# Tuning an antibody Fv against a restriction endonuclease

The target is a restriction endonuclease from Pseudomonadota, or possibly one domain of it.

Target sequence: MPKKNTNARYRTEAFERQNGRCIYCDAQMWLGGALAQRAFGEAHGIRPRAARAFKATAEHLVPRQNGGRTDRDNIAAACRLCNMRRHRRKWQLTPEQFRAHVQRRLAAGRWR

The binder is an antibody Fv, with each chain numbered sequentially as shown.

Starting design: VH: EVQLVQSGAEVKKPGASVKVSCKASGYTFTSSNMYWVRQAPGQGLEWIGEINPSFGSTNFNEKFKSRATLTVDTSTSTAYLELSSLRSEDTAVYYCARNNLDTYWGQGTLVTVSS VL: DIQMTQSPSSLSASVGDRVTITCKASQNILNRLAWFQQKPGKAPKGLIRSAKYLQSGVPSRFSGSGSGTDFTLTISSLQPEDFATYYCQQIYRIPLTFGQGTKVEIK

Computed backbone of the complex, before any changes:
Amino acid sequence: MPKKNTNARYRTEAFERQNGRCIYCDAQMWLGGALAQRAFGEAHGIRPRAARAFKATAEHLVPRQNGGRTDRDNIAAACRLCNMRRHRRKWQLTPEQFRAHVQRRLAAGRWR
Amino acid sequence: EVQLVQSGAEVKKPGASVKVSCKASGYTFTSSNMYWVRQAPGQGLEWIGEINPSFGSTNFNEKFKSRATLTVDTSTSTAYLELSSLRSEDTAVYYCARNNLDTYWGQGTLVTVSS
Amino acid sequence: DIQMTQSPSSLSASVGDRVTITCKASQNILNRLAWFQQKPGKAPKGLIRSAKYLQSGVPSRFSGSGSGTDFTLTISSLQPEDFATYYCQQIYRIPLTFGQGTKVEIK
Repeated sequence: MPKKNTNARYRTEAFERQNGRCIYCDAQMWLGGALAQRAFGEAHGIRPRAARAFKATAEHLVPRQNGGRTDRDNIAAACRLCNMRRHRRKWQLTPEQFRAHVQRRLAAGRWR
Repeated sequence: EVQLVQSGAEVKKPGASVKVSCKASGYTFTSSNMYWVRQAPGQGLEWIGEINPSFGSTNFNEKFKSRATLTVDTSTSTAYLELSSLRSEDTAVYYCARNNLDTYWGQGTLVTVSS
Repeated sequence: DIQMTQSPSSLSASVGDRVTITCKASQNILNRLAWFQQKPGKAPKGLIRSAKYLQSGVPSRFSGSGSGTDFTLTISSLQPEDFATYYCQQIYRIPLTFGQGTKVEIK
């Protein structure tokens, strides 16, 4: 029997609160396994591997390295791409700053 | 307890605008998207659009995109739908609803558009 | 737009009956489906989200199943308060379209 995962539970709650859209790029996301990934790819006209970037992840608004806790108030849903790019930065932006960055890059056609 | 309380009924003439309010309580307002649905008399439900209160970002049914405006006031935990260039076909009950695992609906606001 | 088709459009049933309502999506919506109950003059009430998640305060006689394009709402033993109109809604892709509704009436 798989064990419950607090990150996954809070991510699913956030996913529903956000109607399945990434808090940073506004793209529709997906949850589930390989069948969901393939179905998302088909629905959006992209290969299953490319659909991986749109998988919903647990986004720590205050990162753990900055004292952020795993609780409902600190967990949002972000697509895998946005989550990875925010947390790879040497100097992490606030959620508001990062969203503004993502939206500027999207408007320029340089985010995805 | 979660509550969504909407403004009262409105009567408008064609070409006018209406602004419906939806005041939320019993949860963290900025944590959940709010969406708007309407129901014409004797008809089914029609999704208008949604707003993320944290960022003010919106998504619309294309049918309404040119005439509908969704806003929030986080200081009062209130969401607003404004619909402009009203037509008689816009006569409906307008509902706000909170997105979450548990979806809660406002009581509805009747908007009547008649000449 | 994703079209949602409910079956039947209406039905008559007696208290204690098992009632099944189906909802078909015009394309794969994964598990992104919600069910609502609406009584005349009232706002809709959420029953089920994500195809099978029973919302708080909803009696256990209500259940949902399905994924992909075919979904089912079941009332295991119909009660007097269950006579209402039922709607499905896909919550996958904007616009978040509803089915046309299924009216459940007293036989």

The site centers on a target helix carrying Glu13, Phe15, Glu16, Arg17 and Gln18, followed by a loop with Asn19 and Arg21. Gln28 and helical patches around Phe40 and Arg99 lie alongside. Binder residues always carry VH or VL, and unprefixed residues belong to the target.

Every structure and outcome here comes from a model's prediction, not from an experiment. Each trial alters the baseline, meaning the best design so far.

## Trial 1

In silico, VH Ser31Asp with VL Leu30Gly should sharply lower affinity. In the baseline, VH Ser31 hydrogen-bonds through its backbone to Arg17, and VL Leu30 rests against Ala39. The variant cannot be placed reliably, so its contacts are unknown. Glycine removes a hydrophobic side chain and aspartate adds a charge, and either could be responsible. Both swaps are dropped.

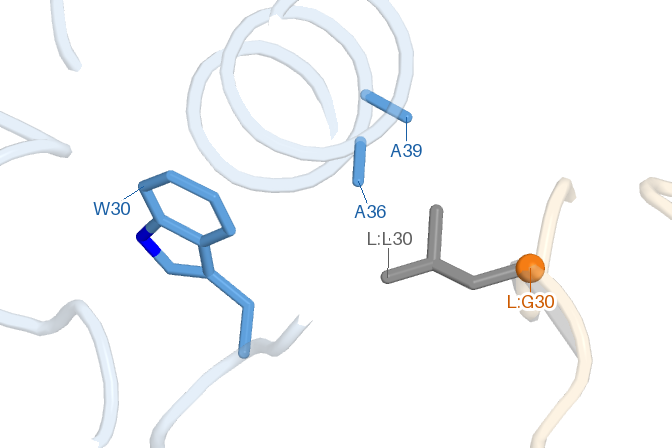
VL Leu30Gly near Trp30, Ala36 and Ala39, overlaid on the earlier pose, with the old side chain gray, the new one orange and target residues blue. Only one of the repeated predictions is pictured each time, with dashes for its possible hydrogen bonds; the text goes by what most predictions agree on, which may be fewer bonds.

## Trial 2

Relative to the baseline, VH Asn100Tyr lowers predicted affinity. Both side chains lie against Arg17, but the surroundings shift. VL Arg49 loses its salt bridge to Glu16, VH Asn99 leaves Asn19, and VH Phe55 trades Arg99 for Leu61, while VL Ile94 gains contact with Arg21. The ring may be too bulky for this CDR-H3 position, and it is not kept.

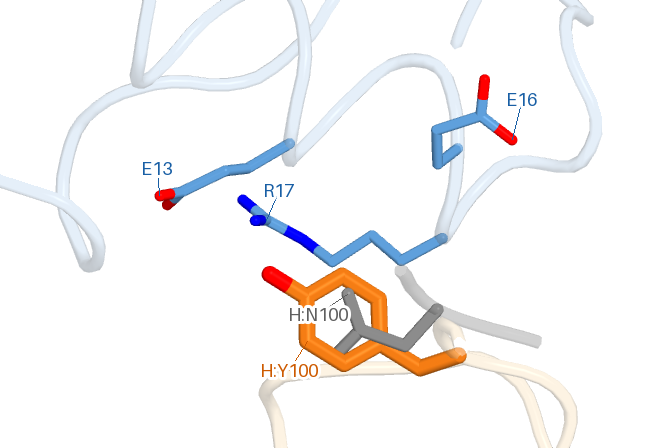
VH Asn100Tyr beside Glu13, Glu16 and Arg17.

## Trial 3

Introduced together, VH Glu50Asp and VH Ser57Ile are a major setback for predicted binding. VH Glu50 hydrogen-bonds to Asn19, which the shorter aspartate only grazes. VH Ile57 meets Arg99 more fully than serine does, but VH Phe55 loses that contact, and VH Asn99 and VH Asn100 lose Asn19 and Arg17 respectively. The shift is too widespread to pin on either swap, and the baseline stands.

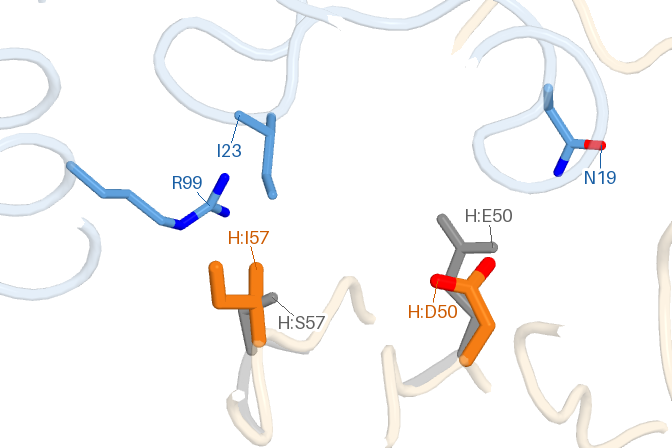
VH Glu50Asp and VH Ser57Ile with Asn19, Ile23 and Arg99, the old binder overlaid on the new pose.

## Trial 4

For VH Tyr35Phe with VL Ile94Tyr, the model predicts improved binding. VH residue 35 has no steady target contact in either form. In CDR-L3, VL Tyr94 settles against Arg21, which isoleucine only brushes, and an aromatic face is a good partner for arginine's flat, charged end. VH Ser31 also closes on Arg17, while VH Asn99 leaves Asn19. The tyrosine is the more visible explanation, though it is not tested alone. Both swaps enter the baseline.

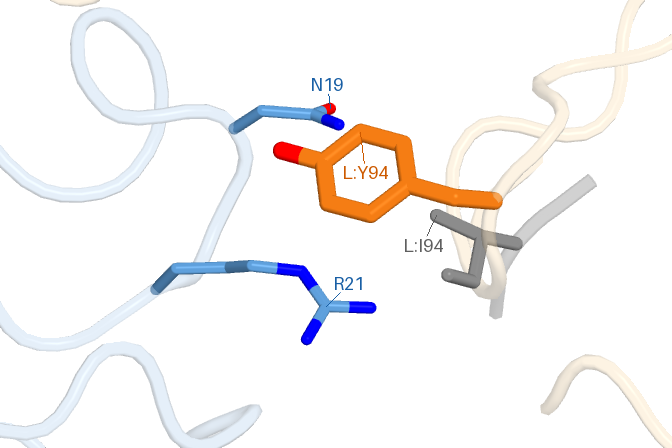
VL Ile94Tyr beside Asn19 and Arg21.

## Trial 5

Against the target, the VH Asn99Lys variant is predicted to perform on par with the baseline. The asparagine now lies against Arg17, whereas lysine hydrogen-bonds to Asn19. Meanwhile, VH Asn33 loses contact with Gln18. The gains and losses plausibly cancel, and asparagine stays.

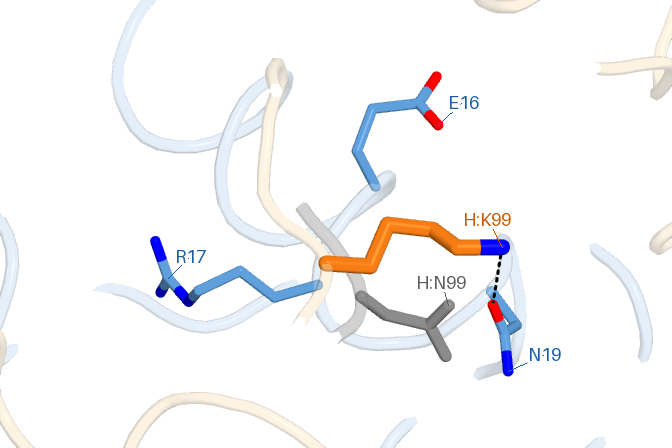
VH Asn99Lys among Glu16, Arg17 and Asn19.

## Trial 6

If VH Phe55Lys is introduced, binding is expected to weaken greatly. The CDR-H2 phenylalanine rests against Glu96 and Arg99, and the lysine variant yields no dependable pose. Although lysine could in principle pair with Glu96, it gives up the broad ring and brings positive charge toward Arg99. This patch seems to prefer a flat, nonpolar surface, and phenylalanine remains.

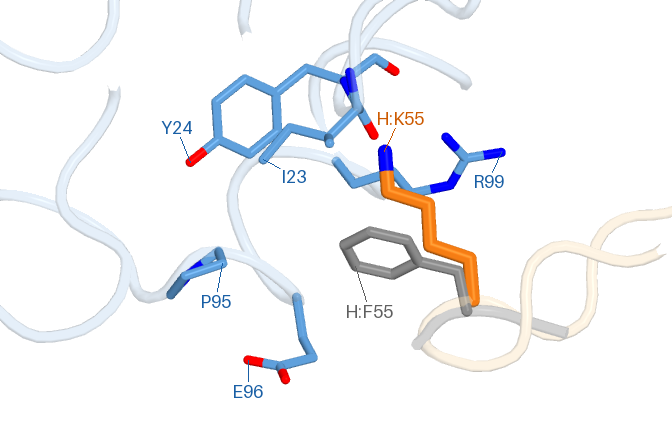
VH Phe55Lys, overlaid on the earlier pose, near Ile23, Tyr24, Pro95, Glu96 and Arg99.

## Trial 7

In silico, VH Asn100Arg with VL Ile91Val should lower affinity substantially. VH Arg100 keeps the contact with Arg17 but puts like charges close together. CDR-H1 loses its hold there: VH Ser31 and VH Ser32 come away from Arg17, and the backbone hydrogen bond from VH Asn33 disappears. VL Val91 touches Asn19 more than isoleucine does. Bulk and repulsion at VH position 100 are likely culprits, though the swaps are not separated. Neither is kept.

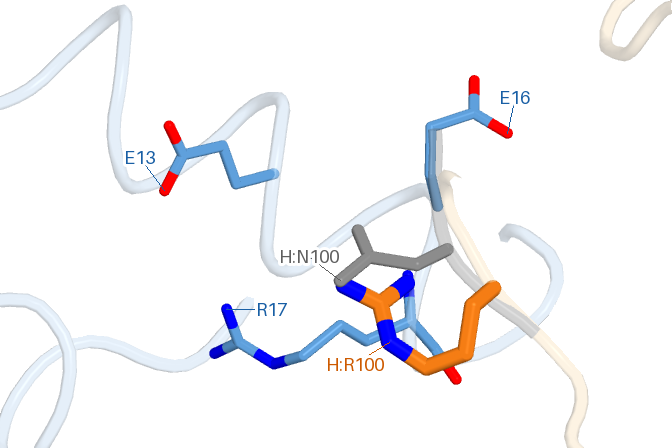
VH Asn100Arg beside Glu13, Glu16 and Arg17.

## Trial 8

Measured against the baseline's prediction, VL Leu30Ile with VL Arg49Met lowers modelled affinity. Isoleucine covers Ala39, Phe40 and Ala43 just as leucine does. Methionine, at a framework position, still touches Glu16 but cannot reproduce arginine's salt bridge. The missing charge pair is the likelier cause, and both swaps are set aside.

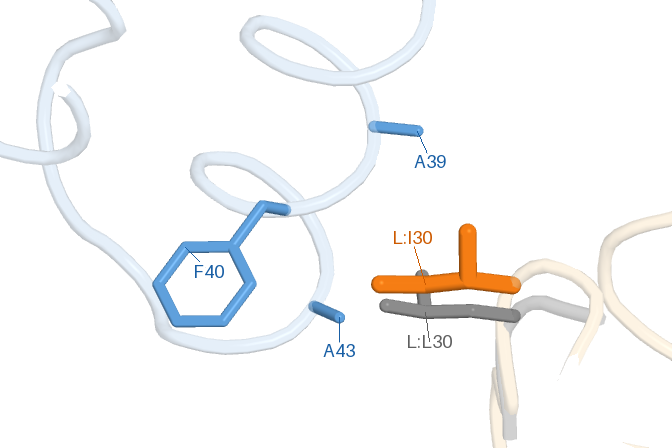
VL Leu30Ile next to Ala39, Phe40 and Ala43.

## Trial 9

Introduced into this binder, VH Asn99Tyr with VL Tyr94Gly is a severe setback for predicted binding. The baseline has VH Asn99 against Arg17 and VL Tyr94 against Arg21, while the variant has no trustworthy placement. One swap may crowd the center of the site, and the other removes the ring that meets Arg21. Their effects cannot be untangled, and neither carries forward.

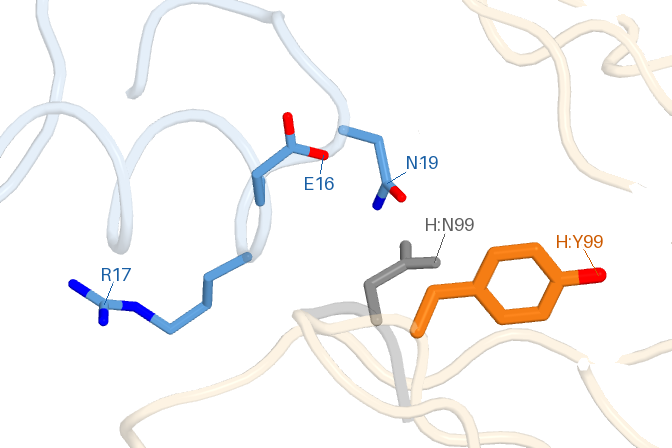
VH Asn99Tyr with Glu16, Arg17 and Asn19.

## Trial 10

The model's forecast for VH Asn100Gly is improved binding. Asparagine presses against Arg17, whereas glycine only skims Glu16 and Arg17, so new contacts do not explain the gain. Taken with the tyrosine and arginine variants, the result suggests that CDR-H3 benefits from less bulk here, or from glycine's backbone freedom. The swap joins the baseline.

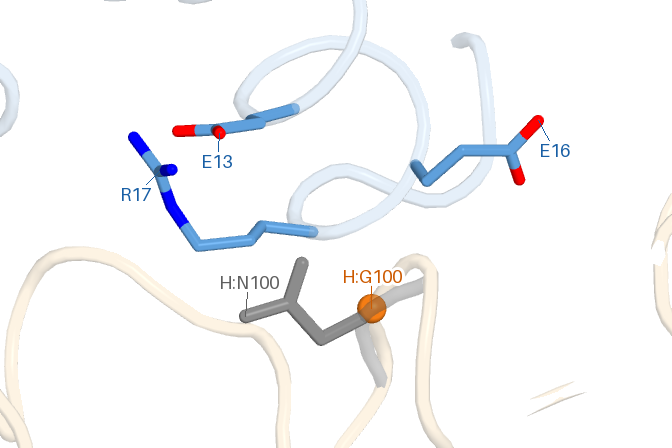
VH Asn100Gly beside Glu13, Glu16 and Arg17.

## Trial 11

The variant with VH Phe55Leu and VL Ser50Ala is predicted to bind less well than the baseline. Leucine keeps the ring's contact with Arg99 but loses Glu96. In CDR-L2, alanine lacks the hydroxyl with which serine can hydrogen-bond to Glu16, and it scarcely reaches that residue. Each swap gives up an interaction, so both may contribute. The baseline is unchanged.

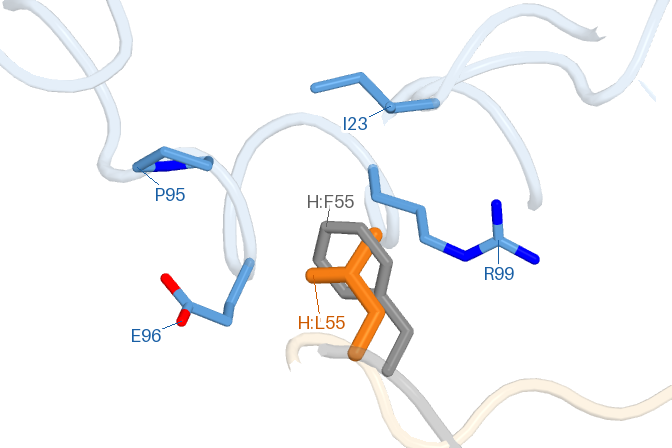
VH Phe55Leu near Ile23, Pro95, Glu96 and Arg99.

## Trial 12

If VH Ser54Asp and VH Phe55Ala are introduced, predicted binding weakens drastically. VH Ser54 has no steady target contact, while VH Phe55 spans Glu96 and Arg99. The model finds no convincing pose for the variant. Losing the ring fits the earlier lysine and leucine results, although the added negative charge could also matter. Both swaps are discarded.

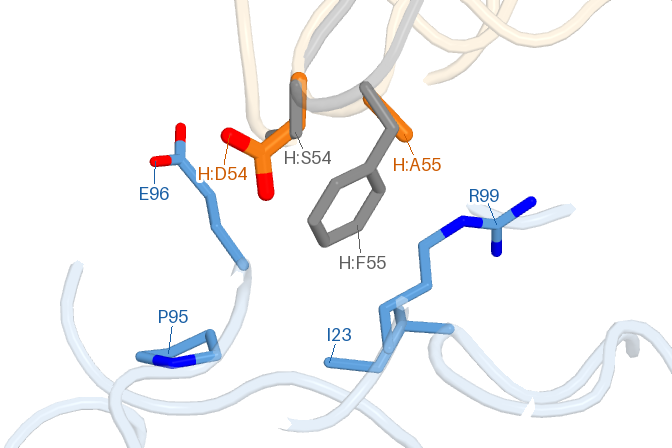
VH Phe55Ala and VH Ser54Asp, overlaid on the earlier pose, near Ile23, Pro95, Glu96 and Arg99.

## Trial 13

In silico, VH Ser57Pro should leave affinity about the same. Serine only brushes Arg99, whereas proline sits against it, and VH Phe55 gains contact with Pro95. The loop apparently tolerates the rigid residue, but the extra contact brings no clear benefit. Serine stays.

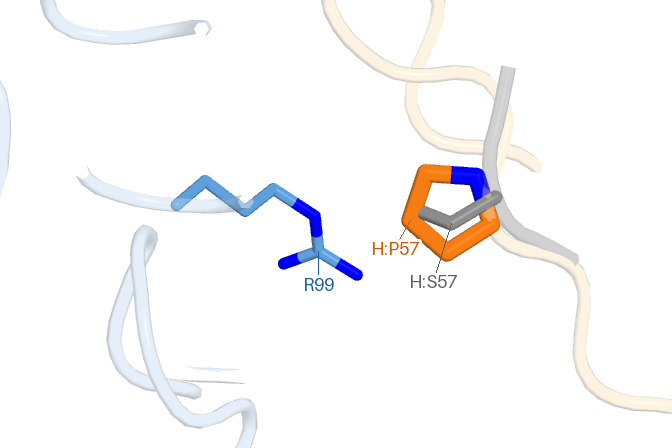
VH Ser57Pro beside Arg99.

## Trial 14

VH Leu101Arg keeps predicted affinity at baseline. Both side chains lie along Glu13 and Glu16, and arginine forms no salt bridge despite these acidic neighbors. Its hydrocarbon stem probably just stands in for leucine, which is retained.

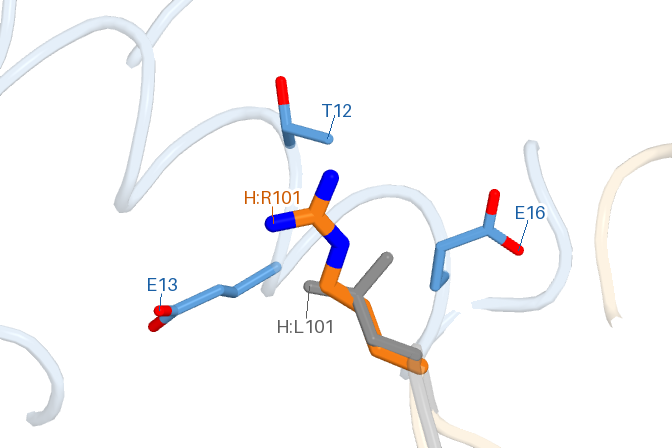
VH Leu101Arg near Thr12, Glu13 and Glu16.

## Trial 15

Introduced together, VH Glu50Leu and VL Arg93His are an improvement for predicted binding. By now VH Glu50 only grazes Asn19, as does leucine. VL Arg93 makes glancing contact with Arg21, Ala43 and His44, whereas the compact histidine hydrogen-bonds to Gln28. VH Asn33 and VH Asn99 gain hydrogen bonds to Asn19, and the VL Tyr92 backbone gains one to Gln28, though that residue no longer rests against His44. The richer polar network plausibly explains the gain, but neither swap can claim it alone. Both enter the baseline.

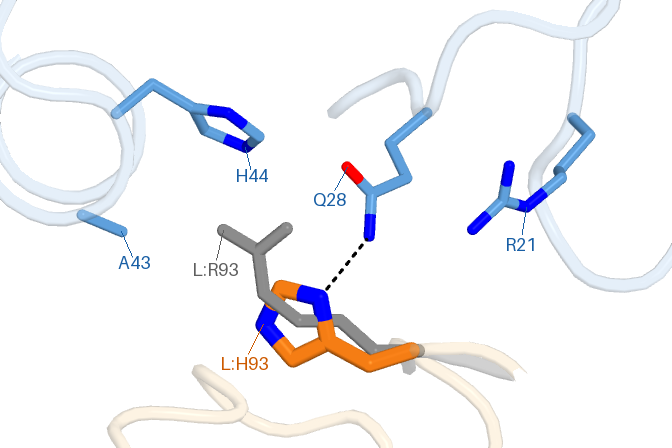
VL Arg93His among Arg21, Gln28, Ala43 and His44.

## Trial 16

For VL Arg32Gln with VL His93Arg, the model predicts impaired binding. VL Arg32 lies against Phe15 and forms a salt bridge with Glu16, while the neutral glutamine loses the bridge and hardly reaches Phe15. Restoring VL Arg93 replaces the Gln28 hydrogen bond with a faint touch on Arg21. Either loss could account for the result, and neither swap is kept.

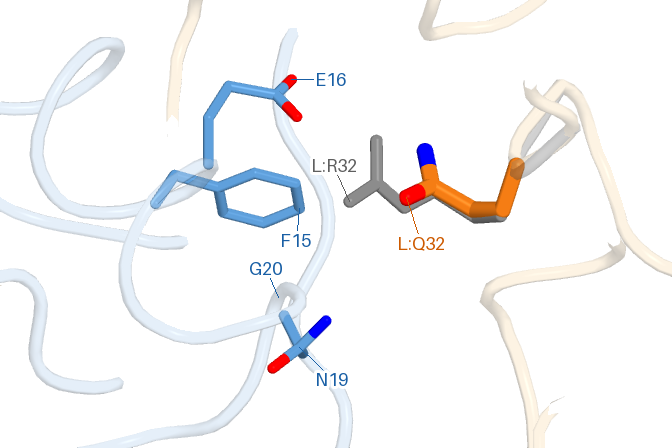
VL Arg32Gln near Phe15, Glu16, Asn19 and Gly20.

## Trial 17

The variant with VH Gly100Lys and VL Ser50Val is predicted to perform far worse than the baseline. VH Gly100 just skims Glu16 and Arg17, and VL Ser50 hydrogen-bonds to Glu16. The variant has no reliable pose. Lysine would bring bulk and positive charge back beside Arg17, and valine has no hydroxyl to offer Glu16, so both are suspects. The baseline stands.

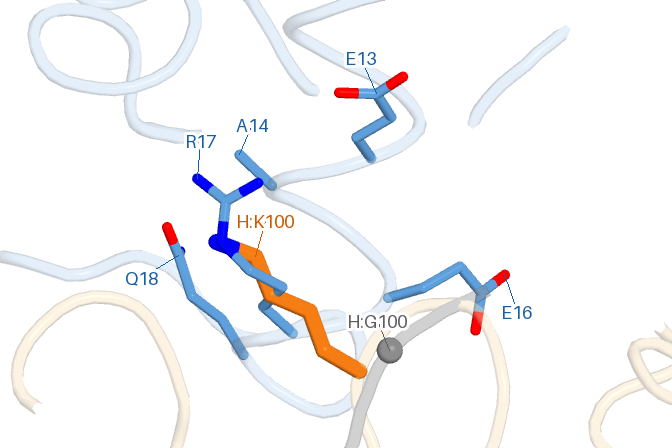
VH Gly100Lys, overlaid on the earlier pose, near Glu13, Ala14, Glu16, Arg17 and Gln18.

## The resulting design

The best design overall is the one from trial 15. It carries VH Tyr35Phe, VH Glu50Leu, VH Asn100Gly, VL Arg93His and VL Ile94Tyr. Its interface is confidently modelled, and it is predicted to bind far better than the starting design.

Final design: VH: EVQLVQSGAEVKKPGASVKVSCKASGYTFTSSNMFWVRQAPGQGLEWIGLINPSFGSTNFNEKFKSRATLTVDTSTSTAYLELSSLRSEDTAVYYCARNGLDTYWGQGTLVTVSS VL: DIQMTQSPSSLSASVGDRVTITCKASQNILNRLAWFQQKPGKAPKGLIRSAKYLQSGVPSRFSGSGSGTDFTLTISSLQPEDFATYYCQQIYHYPLTFGQGTKVEIK

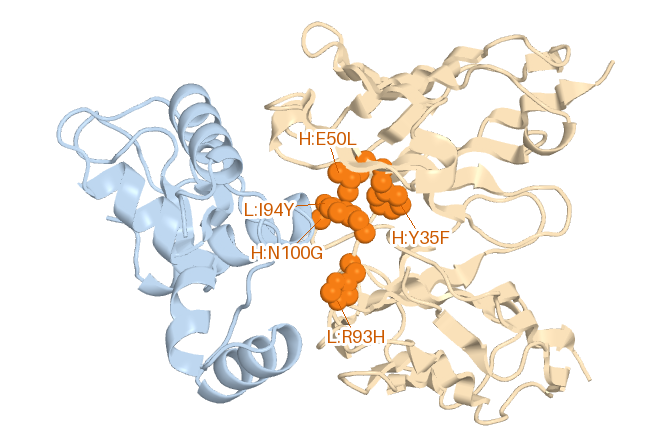
The whole final complex, with the target pale blue, the binder pale orange and side chains that differ from the start shown as orange spheres.

## What this target wants from a binder

At the center, the predictions favor surrounding Glu16 with positive charges and a hydroxyl, supplied by VL Arg32, VL Arg49 and VL Ser50. Arg17 is held by VH residues 31 to 33, partly through backbone hydrogen bonds, and Asn19 by the amides of VH Asn33 and VH Asn99. Glycine is the preferred residue among those tried at VH position 100.

Around that center, the predictions favor aromatic rings against the target's arginines: VH Phe55 at Glu96 and Arg99, and VL Tyr94 at Arg21. VL Leu30 provides nonpolar cover for Ala39, Phe40 and Ala43, while VL Tyr92 and VL His93 hydrogen-bond to Gln28. Support for the VL choices comes from paired swaps, so their individual importance is less certain.

The predictions argue against bulk or positive charge at VH position 100, removing the ring at VH position 55, and stripping Glu16 of its partners. VH Pro57, VH Lys99 and VH Arg101 are each tolerated but bring no predicted gain.